# Mutational analysis of a nanobody against an archaeal AAA ATPase

The target is an archaeal AAA ATPase AAA+ lid domain-containing protein.

Target sequence: MPELAARKEIFKIHLEKYKNALKEDIQTLTERLSNKTEDFSGADIESVCREATMAGMREFLGTMEGKEPEKLEGVKFVEYEDFIDAIQEVEEKKERFEEGKRRSEQLAYL

Starting nanobody, numbered sequentially: DVQLQESGGGLVQAGGSLRLSCAASGSLSDMIMTGWWRQAPGKEREFVARILLFGLTELADSVKGRFTISIDSAENTLALQMNRLKPEDTAVYYCFARGNGSYWGQGTQVTVSS

Folding the sequences together gives this model.
Amino acid sequence: MPELAARKEIFKIHLEKYKNALKEDIQTLTERLSNKTEDFSGADIESVCREATMAGMREFLGTMEGKEPEKLEGVKFVEYEDFIDAIQEVEEKKERFEEGKRRSEQLAYL
Amino acid sequence: DVQLQESGGGLVQAGGSLRLSCAASGSLSDMIMTGWWRQAPGKEREFVARILLFGLTELADSVKGRFTISIDSAENTLALQMNRLKPEDTAVYYCFARGNGSYWGQGTQVTVSS
């Protein structure tokens, strides 16, 4: 499992190409997210970034429909809350996986 | 700074097809959004089709089922396949990309005769 500094760099790698769509500065955001993702693998972090940016994009599209693209130049639409929601979803998936593992181990003892 | 250049426009009879292509000097797969807008004489520029993060696509209701949008990452081109064209599709079609900034092509004329 990557440590705090490594998690920060993994977040930067996945968010760099979207940094101009992030509401927060990428350095500040990646630091905050790395502090909330102890025990996250590199794959977990990739999932968080993918899910958060997709959620922010879908919300943005709901507000953009029918608008001129040039009026939306520089719009930042991925919010911190998108990442927090994505972290929660990944945590829930990890918990379901651990429950399934425990049940399988229980069945193996029968 | 990304340069966008459209091609493939022209004159076509109603019911016909055209394929527009947009060549880019920067990587289209790295953009937040790429797409096609169009502007008919005397009208405001309107959305046609776009590709978003992770390949999510959207098309305007007026072109759903008739138009298809795609990126060829190897060729670094954005394409718009236009089928069953109607006279109301007549417009200048613009390629658009948003990354660190917003970039527009020069436009290509599509004329659909009745």
């Amino acid at each position: 499992m990557p440590e705090l500094a490594a998690r920060k760099e993994i977040f930067k790698i996945h968010l760099e190409k979207y940094k101009n769509a992030l509401k927060e500065d990428i350095q500040t955001l990646t630091e905050r997210l790395s502090n909330k993702t102890e025990d996250f693998s590199g794959a977990d972090i990739e999932s968080v970034c993918r899910e958060a940016t997709m959620a922010g994009m879908r919300e943005f599209l709901g507000t953009m429909e029918g608008k001129e693209p040039e009026k939306l130049e520089g719009v930042k639409f991925v919010e911190y809350e998108d990442f927090i929601d994505a972290i929660q979803e990944v945590e829930e998936k990890k918990e379901r996986f651990e429950e399934g593992k425990r049940r399988s181990e229980q069945l193996a003892y029968l | 700074d990304v340069q966008l250049q459209e091609s493939g426009g022209g004159l076509v009879q109603a019911g016909g097809s055209l394929r527009l292509s947009c060549a880019a000097s920067g990587s289209l797969s790295d953009m937040i959004m790429t797409g096609w807008w169009r502007q008919a004489p005397g009208k405001e520029r309107e959305f046609v089709a776009r590709i978003l993060l992770f390949g999510l696509t959207e098309l305007a209701d007026s072109v759903k089922g008739r138009f298809t949008i795609s990126i060829d990452s190897a060729e670094n081109t954005l394409a718009l396949q236009m089928n069953r064209l109607k006279p109301e599709d007549t417009a200048v079609y613009y390629c658009f990309a948003r990354g660190n900034g917003s970039y527009w092509g020069q436009g290509t004329q599509v004329t659909v005769s009745s």

All structures and binding outcomes below are predicted rather than measured.

## 1. F54L and N100K

The double mutant F54L and N100K is classified as affinity-reducing in the prediction. It trades an aromatic ring in CDR2 for leucine and adds a positive charge to CDR3. Neither it nor the starting nanobody docks reliably, so contacts cannot explain the decline. The starting nanobody remains the parent sequence.

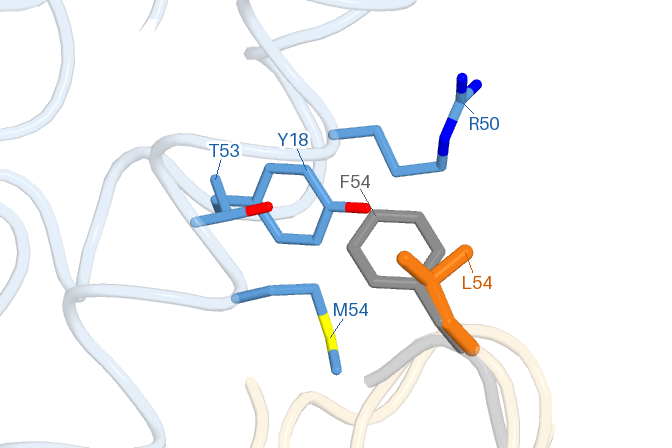
F54L, with the old side chain gray, the new one orange, and target Y18, R50, T53 and M54 blue. The close-ups each come from a single predicted structure, whose polar contacts are dashed; some don't hold up in repeat predictions, and the text doesn't count them.

## 2. M33I

Variant M33I is predicted to be affinity-preserving. A flexible methionine in CDR1 becomes a branched residue of similar size. The binding mode stays unresolved, and the mutation is not kept.

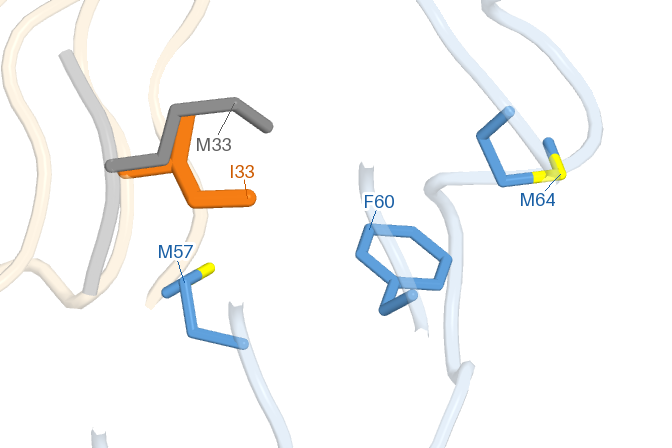
M33I with target M57, F60 and M64.

## 3. F54L and R98H

With F54L and R98H, predicted target binding is preserved. The CDR2 leucine now accompanies a shorter, mostly uncharged residue in CDR3. This candidate also lacks a dependable pose, and the parent sequence is unchanged.

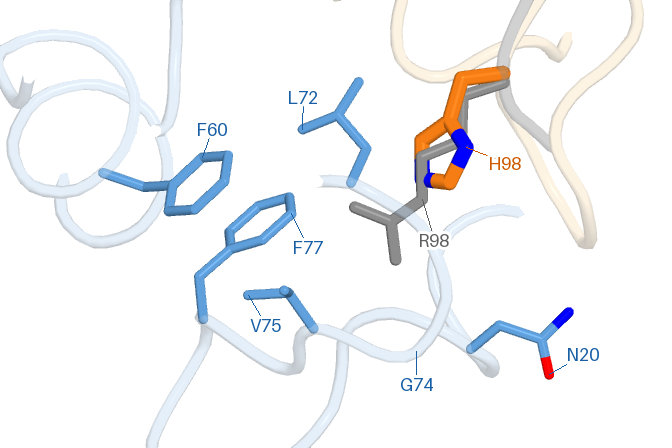
R98H with target N20, F60, L72, G74, V75 and F77.

## 4. E58D

For mutant E58D, the computed classification is affinity-neutral. The CDR2 side chain loses one methylene and keeps its charge. No trustworthy interface emerges, and the candidate is set aside.

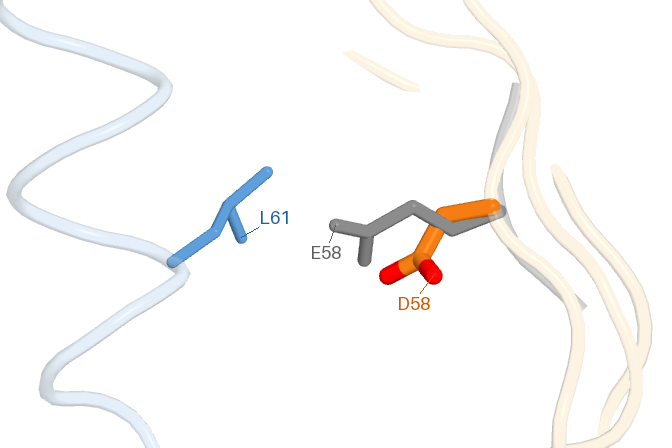
E58D with target L61.

## 5. G55E

Variant G55E is predicted to be affinity-enhancing, and the nanobody now adopts a credible pose. Where glycine offers no side chain, the CDR2 glutamate forms a salt bridge with target K17 and both hydrogen-bonds to and rests against target Y18. Reaching this helical patch with a long polar group probably helps anchor the loop. The candidate becomes the parent sequence.

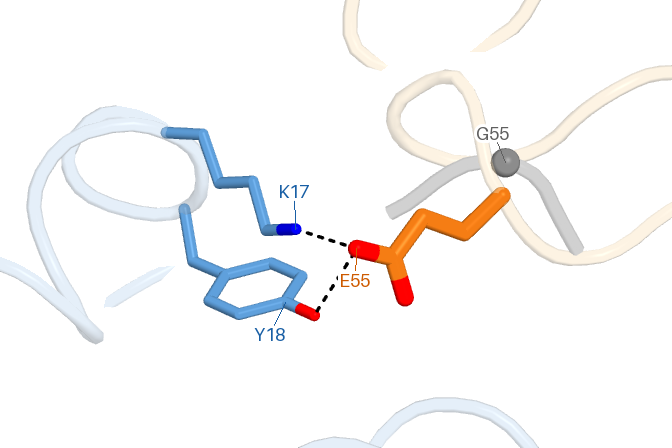
G55E with target K17 and Y18, the old binder superimposed on the new pose.

## 6. S102Y

With S102Y, modelled target binding is diminished. In the parent sequence, S102 of CDR3 lies against target E70; with tyrosine, the nanobody can no longer be placed with confidence. The ring may be too bulky for this site. Serine is retained.

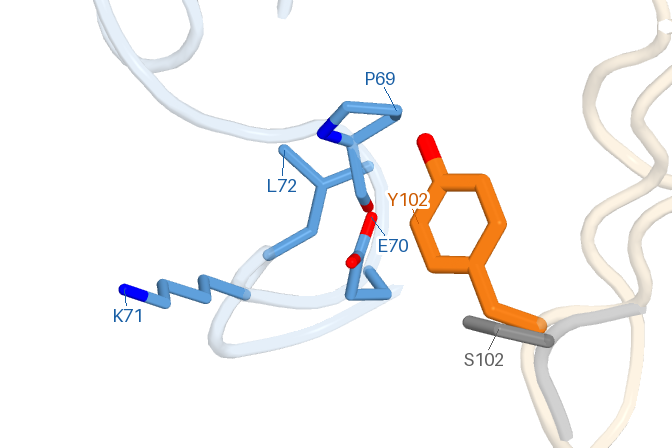
S102Y superimposed on the earlier pose, with target P69, E70, K71 and L72.

## 7. E58D and R98T

The double mutant E58D and R98T has a computed classification of affinity-enhancing. In CDR2, D58 packs against target L61, which the glutamate only grazes. In CDR3, the arginine's hydrogen bond to the target L72 backbone and its contact with target V75 give way to threonine packing against L72.

The surrounding interface also shifts. New hydrogen bonds join the binder D30 backbone to target N20, the binder G99 backbone to the target G74 backbone, and binder S102 to target E73. Binder I32 loses contact with target A21 and V75, and binder L56 with target L61. The added hydrogen bonds may outweigh these losses. Neither mutation can be credited alone, since candidate 4 tests E58D only in a background without a reliable pose. Both are carried forward.

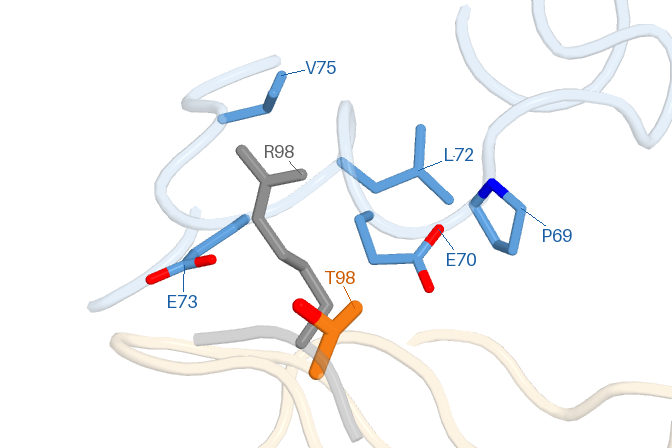
R98T with target P69, E70, L72, E73 and V75.

## 8. M33I

On the updated parent sequence, variant M33I is annotated as affinity-preserving in the prediction. Isoleucine keeps the methionine's contact with target L72 and adds target F60, while binder R50 loses its contact with target L61. These changes may offset each other, and methionine stays.

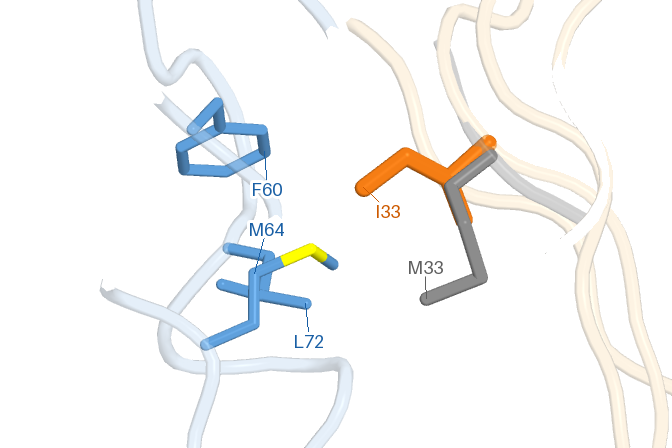
M33I with target F60, M64 and L72.

## 9. L52I

With L52I, predicted target binding is enhanced. Leucine at this CDR2 position contacts M57, F60 and L61 on a target helix; isoleucine keeps these and also reaches target M64 and F77. The two residues are isomers, so branching closer to the backbone appears to fit this hydrophobic surface better.

Elsewhere, binder E55 meets target M57, and binder S102 adds packing and a backbone hydrogen bond with target E73, although binder R50 parts from target L61. L52I joins the parent sequence.

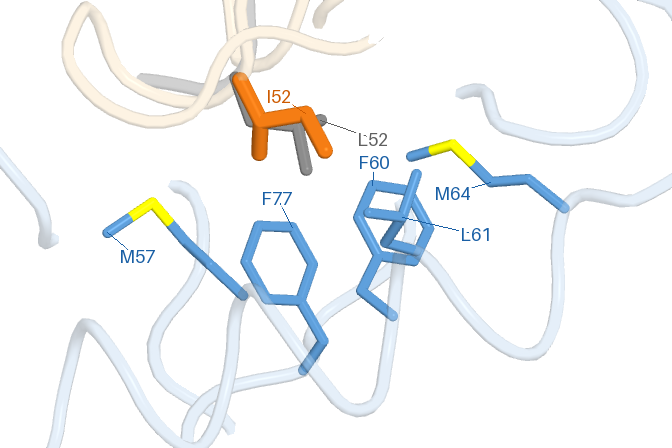
L52I with target M57, F60, L61, M64 and F77.

## 10. G101K

For mutant G101K, the predicted classification is affinity-enhancing. Like the glycine it replaces, this CDR3 lysine only brushes target E73, so its direct contacts do not explain the gain. Elsewhere, binder D30 gains a hydrogen bond to target N20, framework W37 meets target K67, and binder S102 hydrogen-bonds to the target P69 backbone. Lysine might restrain CDR3 or complement the acidic target loop from a distance. The mutation is kept.

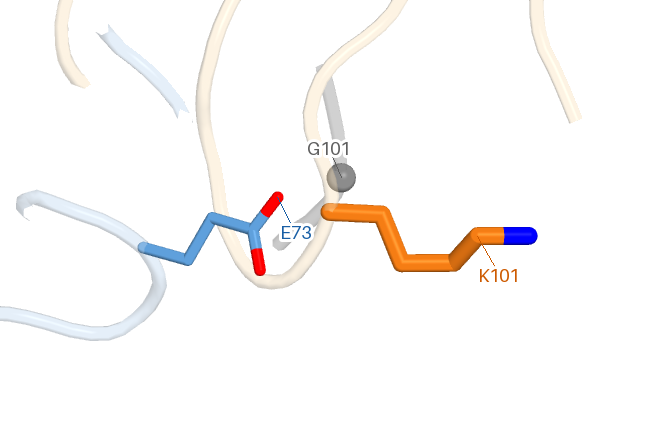
G101K with target E73.

## 11. I52L

The reversion I52L is predicted to be affinity-lowering. Leucine holds target M57, F60 and F77 but loses L61 and M64, and binder I32 separates from target F60 and F77. Together with candidate 9, this suggests that side-chain shape matters here beyond hydrophobicity alone. Isoleucine is retained.

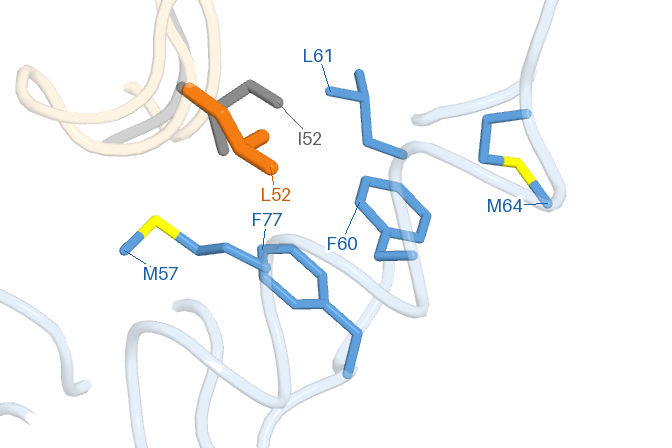
I52L with target M57, F60, L61, M64 and F77.

## 12. D30M

With D30M, computed target binding is preserved. The CDR1 aspartate's hydrogen bond to target N20 is replaced by methionine packing against the same residue, so either kind of contact appears adequate. The parent sequence keeps aspartate.

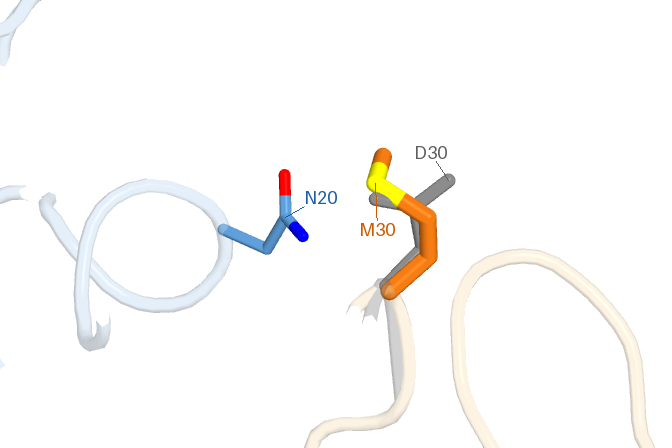
D30M with target N20.

## 13. D58N

Mutant D58N is classified as affinity-neutral in the prediction. Asparagine rests against target L61 just as aspartate does. The negative charge seems dispensable, as is reasonable beside a nonpolar partner. The mutation is not adopted.

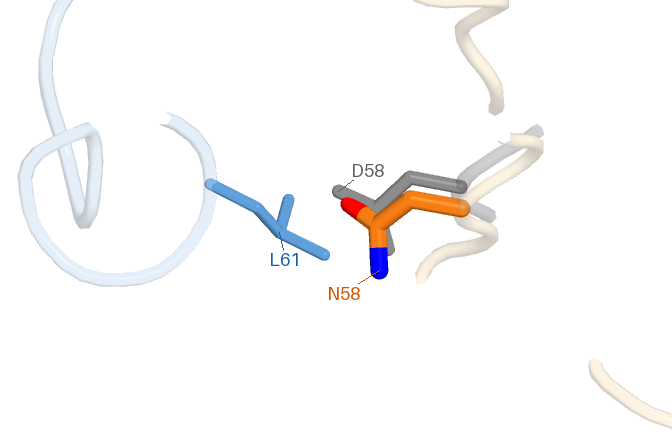
D58N with target L61.

## 14. I52Y

Variant I52Y is predicted to be strongly affinity-lowering. Tyrosine retains target M57 and L61 and reaches L72, but gives up F60, M64 and F77. Binder I32 and T98 also gain contact with target L72. However, binder D30 loses its hydrogen bond to target N20, binder I32 leaves target F60, and binder M33 leaves target M64. The large, polar-tipped ring probably fits the hydrophobic patch poorly and displaces CDR1. The candidate is discarded.

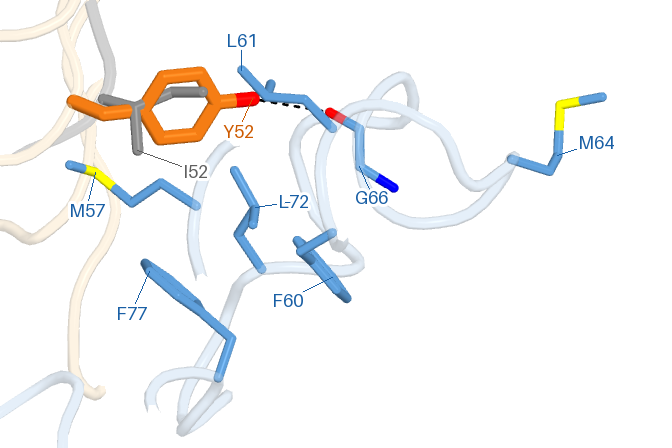
I52Y with target M57, F60, L61, M64, G66, L72 and F77.

## 15. E55Q

With E55Q, modelled target binding is preserved. Glutamine loses the salt bridge to target K17, keeps the hydrogen bond and packing with target Y18, and adds contact with target M57. Binder S102 also loses its hydrogen bond to the target P69 backbone. The benefit of position 55 may therefore depend more on reaching Y18 than on charge. Glutamate stays in the parent sequence.

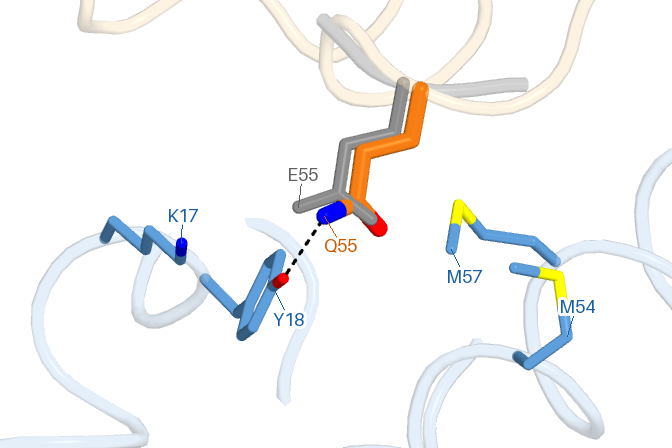
E55Q with target K17, Y18, M54 and M57.

## 16. I32W and I52V

For the double mutant I32W and I52V, the computed classification is strongly affinity-reducing. In CDR1, tryptophan keeps the contacts with target F60 and F77 and adds L72. In CDR2, the smaller valine holds target M57 and F77 but loses F60, L61 and M64. Binder M33 no longer packs against target L72, nor binder E55 against target Y18. Valine may underfill the patch, or tryptophan may crowd it; this candidate cannot separate the two effects. Neither mutation is kept.

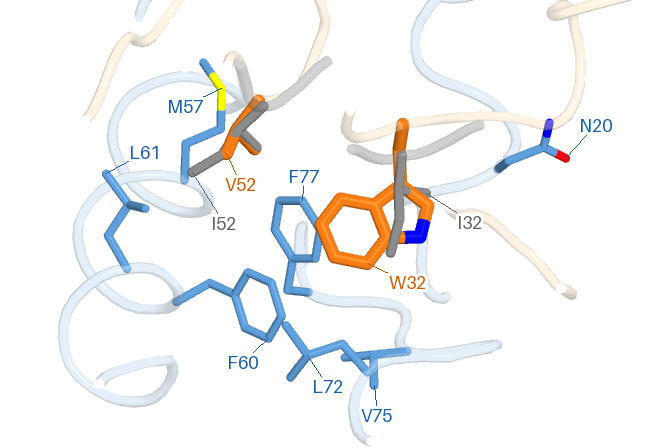
I32W and I52V with target N20, M57, F60, L61, L72, V75 and F77.

## Final design and target preferences

The best design is candidate 10, which carries L52I, G55E, E58D, R98T and G101K. Its predicted binding is far better than that of the starting nanobody, and its interface is modelled with moderate confidence.

Final sequence: DVQLQESGGGLVQAGGSLRLSCAASGSLSDMIMTGWWRQAPGKEREFVARIILFELTDLADSVKGRFTISIDSAENTLALQMNRLKPEDTAVYYCFATGNKSYWGQGTQVTVSS

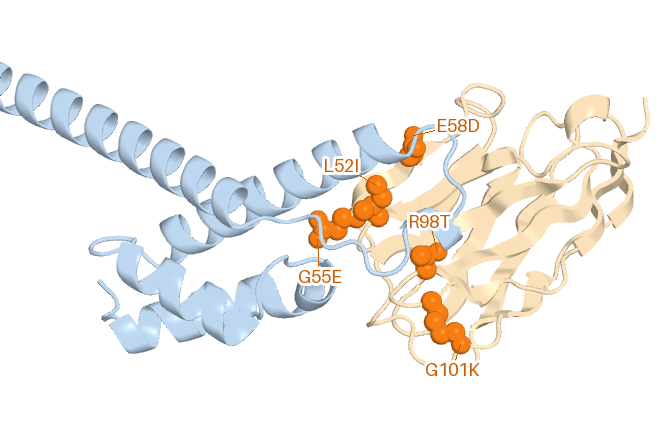
The final complex, with the target pale blue, the binder pale orange, and side chains that differ from the start as orange spheres.

The predictions favor a closely fitted hydrophobic core over target M57, F60, L61, M64 and F77. Binder I52 spans this patch, supported by binder I32, M33, L53 and L56. Beside it, binder position 55 is best served by a long polar residue that hydrogen-bonds to target Y18, with glutamate and glutamine performing alike.

A second contact region follows target K67 to G74. The favored CDR3 has lysine at 101 and small residues in close contact: T98 packs against the target, while G99 and S102 supply hydrogen bonds. Binder W37, F96 and W104 surround target P69, and framework R45 forms a salt bridge with target E68, although these positions are not varied.

Binder positions 30 (aspartate or methionine), 33 (methionine or isoleucine) and 58 (aspartate or asparagine) appear more tolerant. The predictions disfavor leucine and especially tyrosine at 52, the pairing of W32 with V52, tyrosine at 102, and glycine at 55 or 101.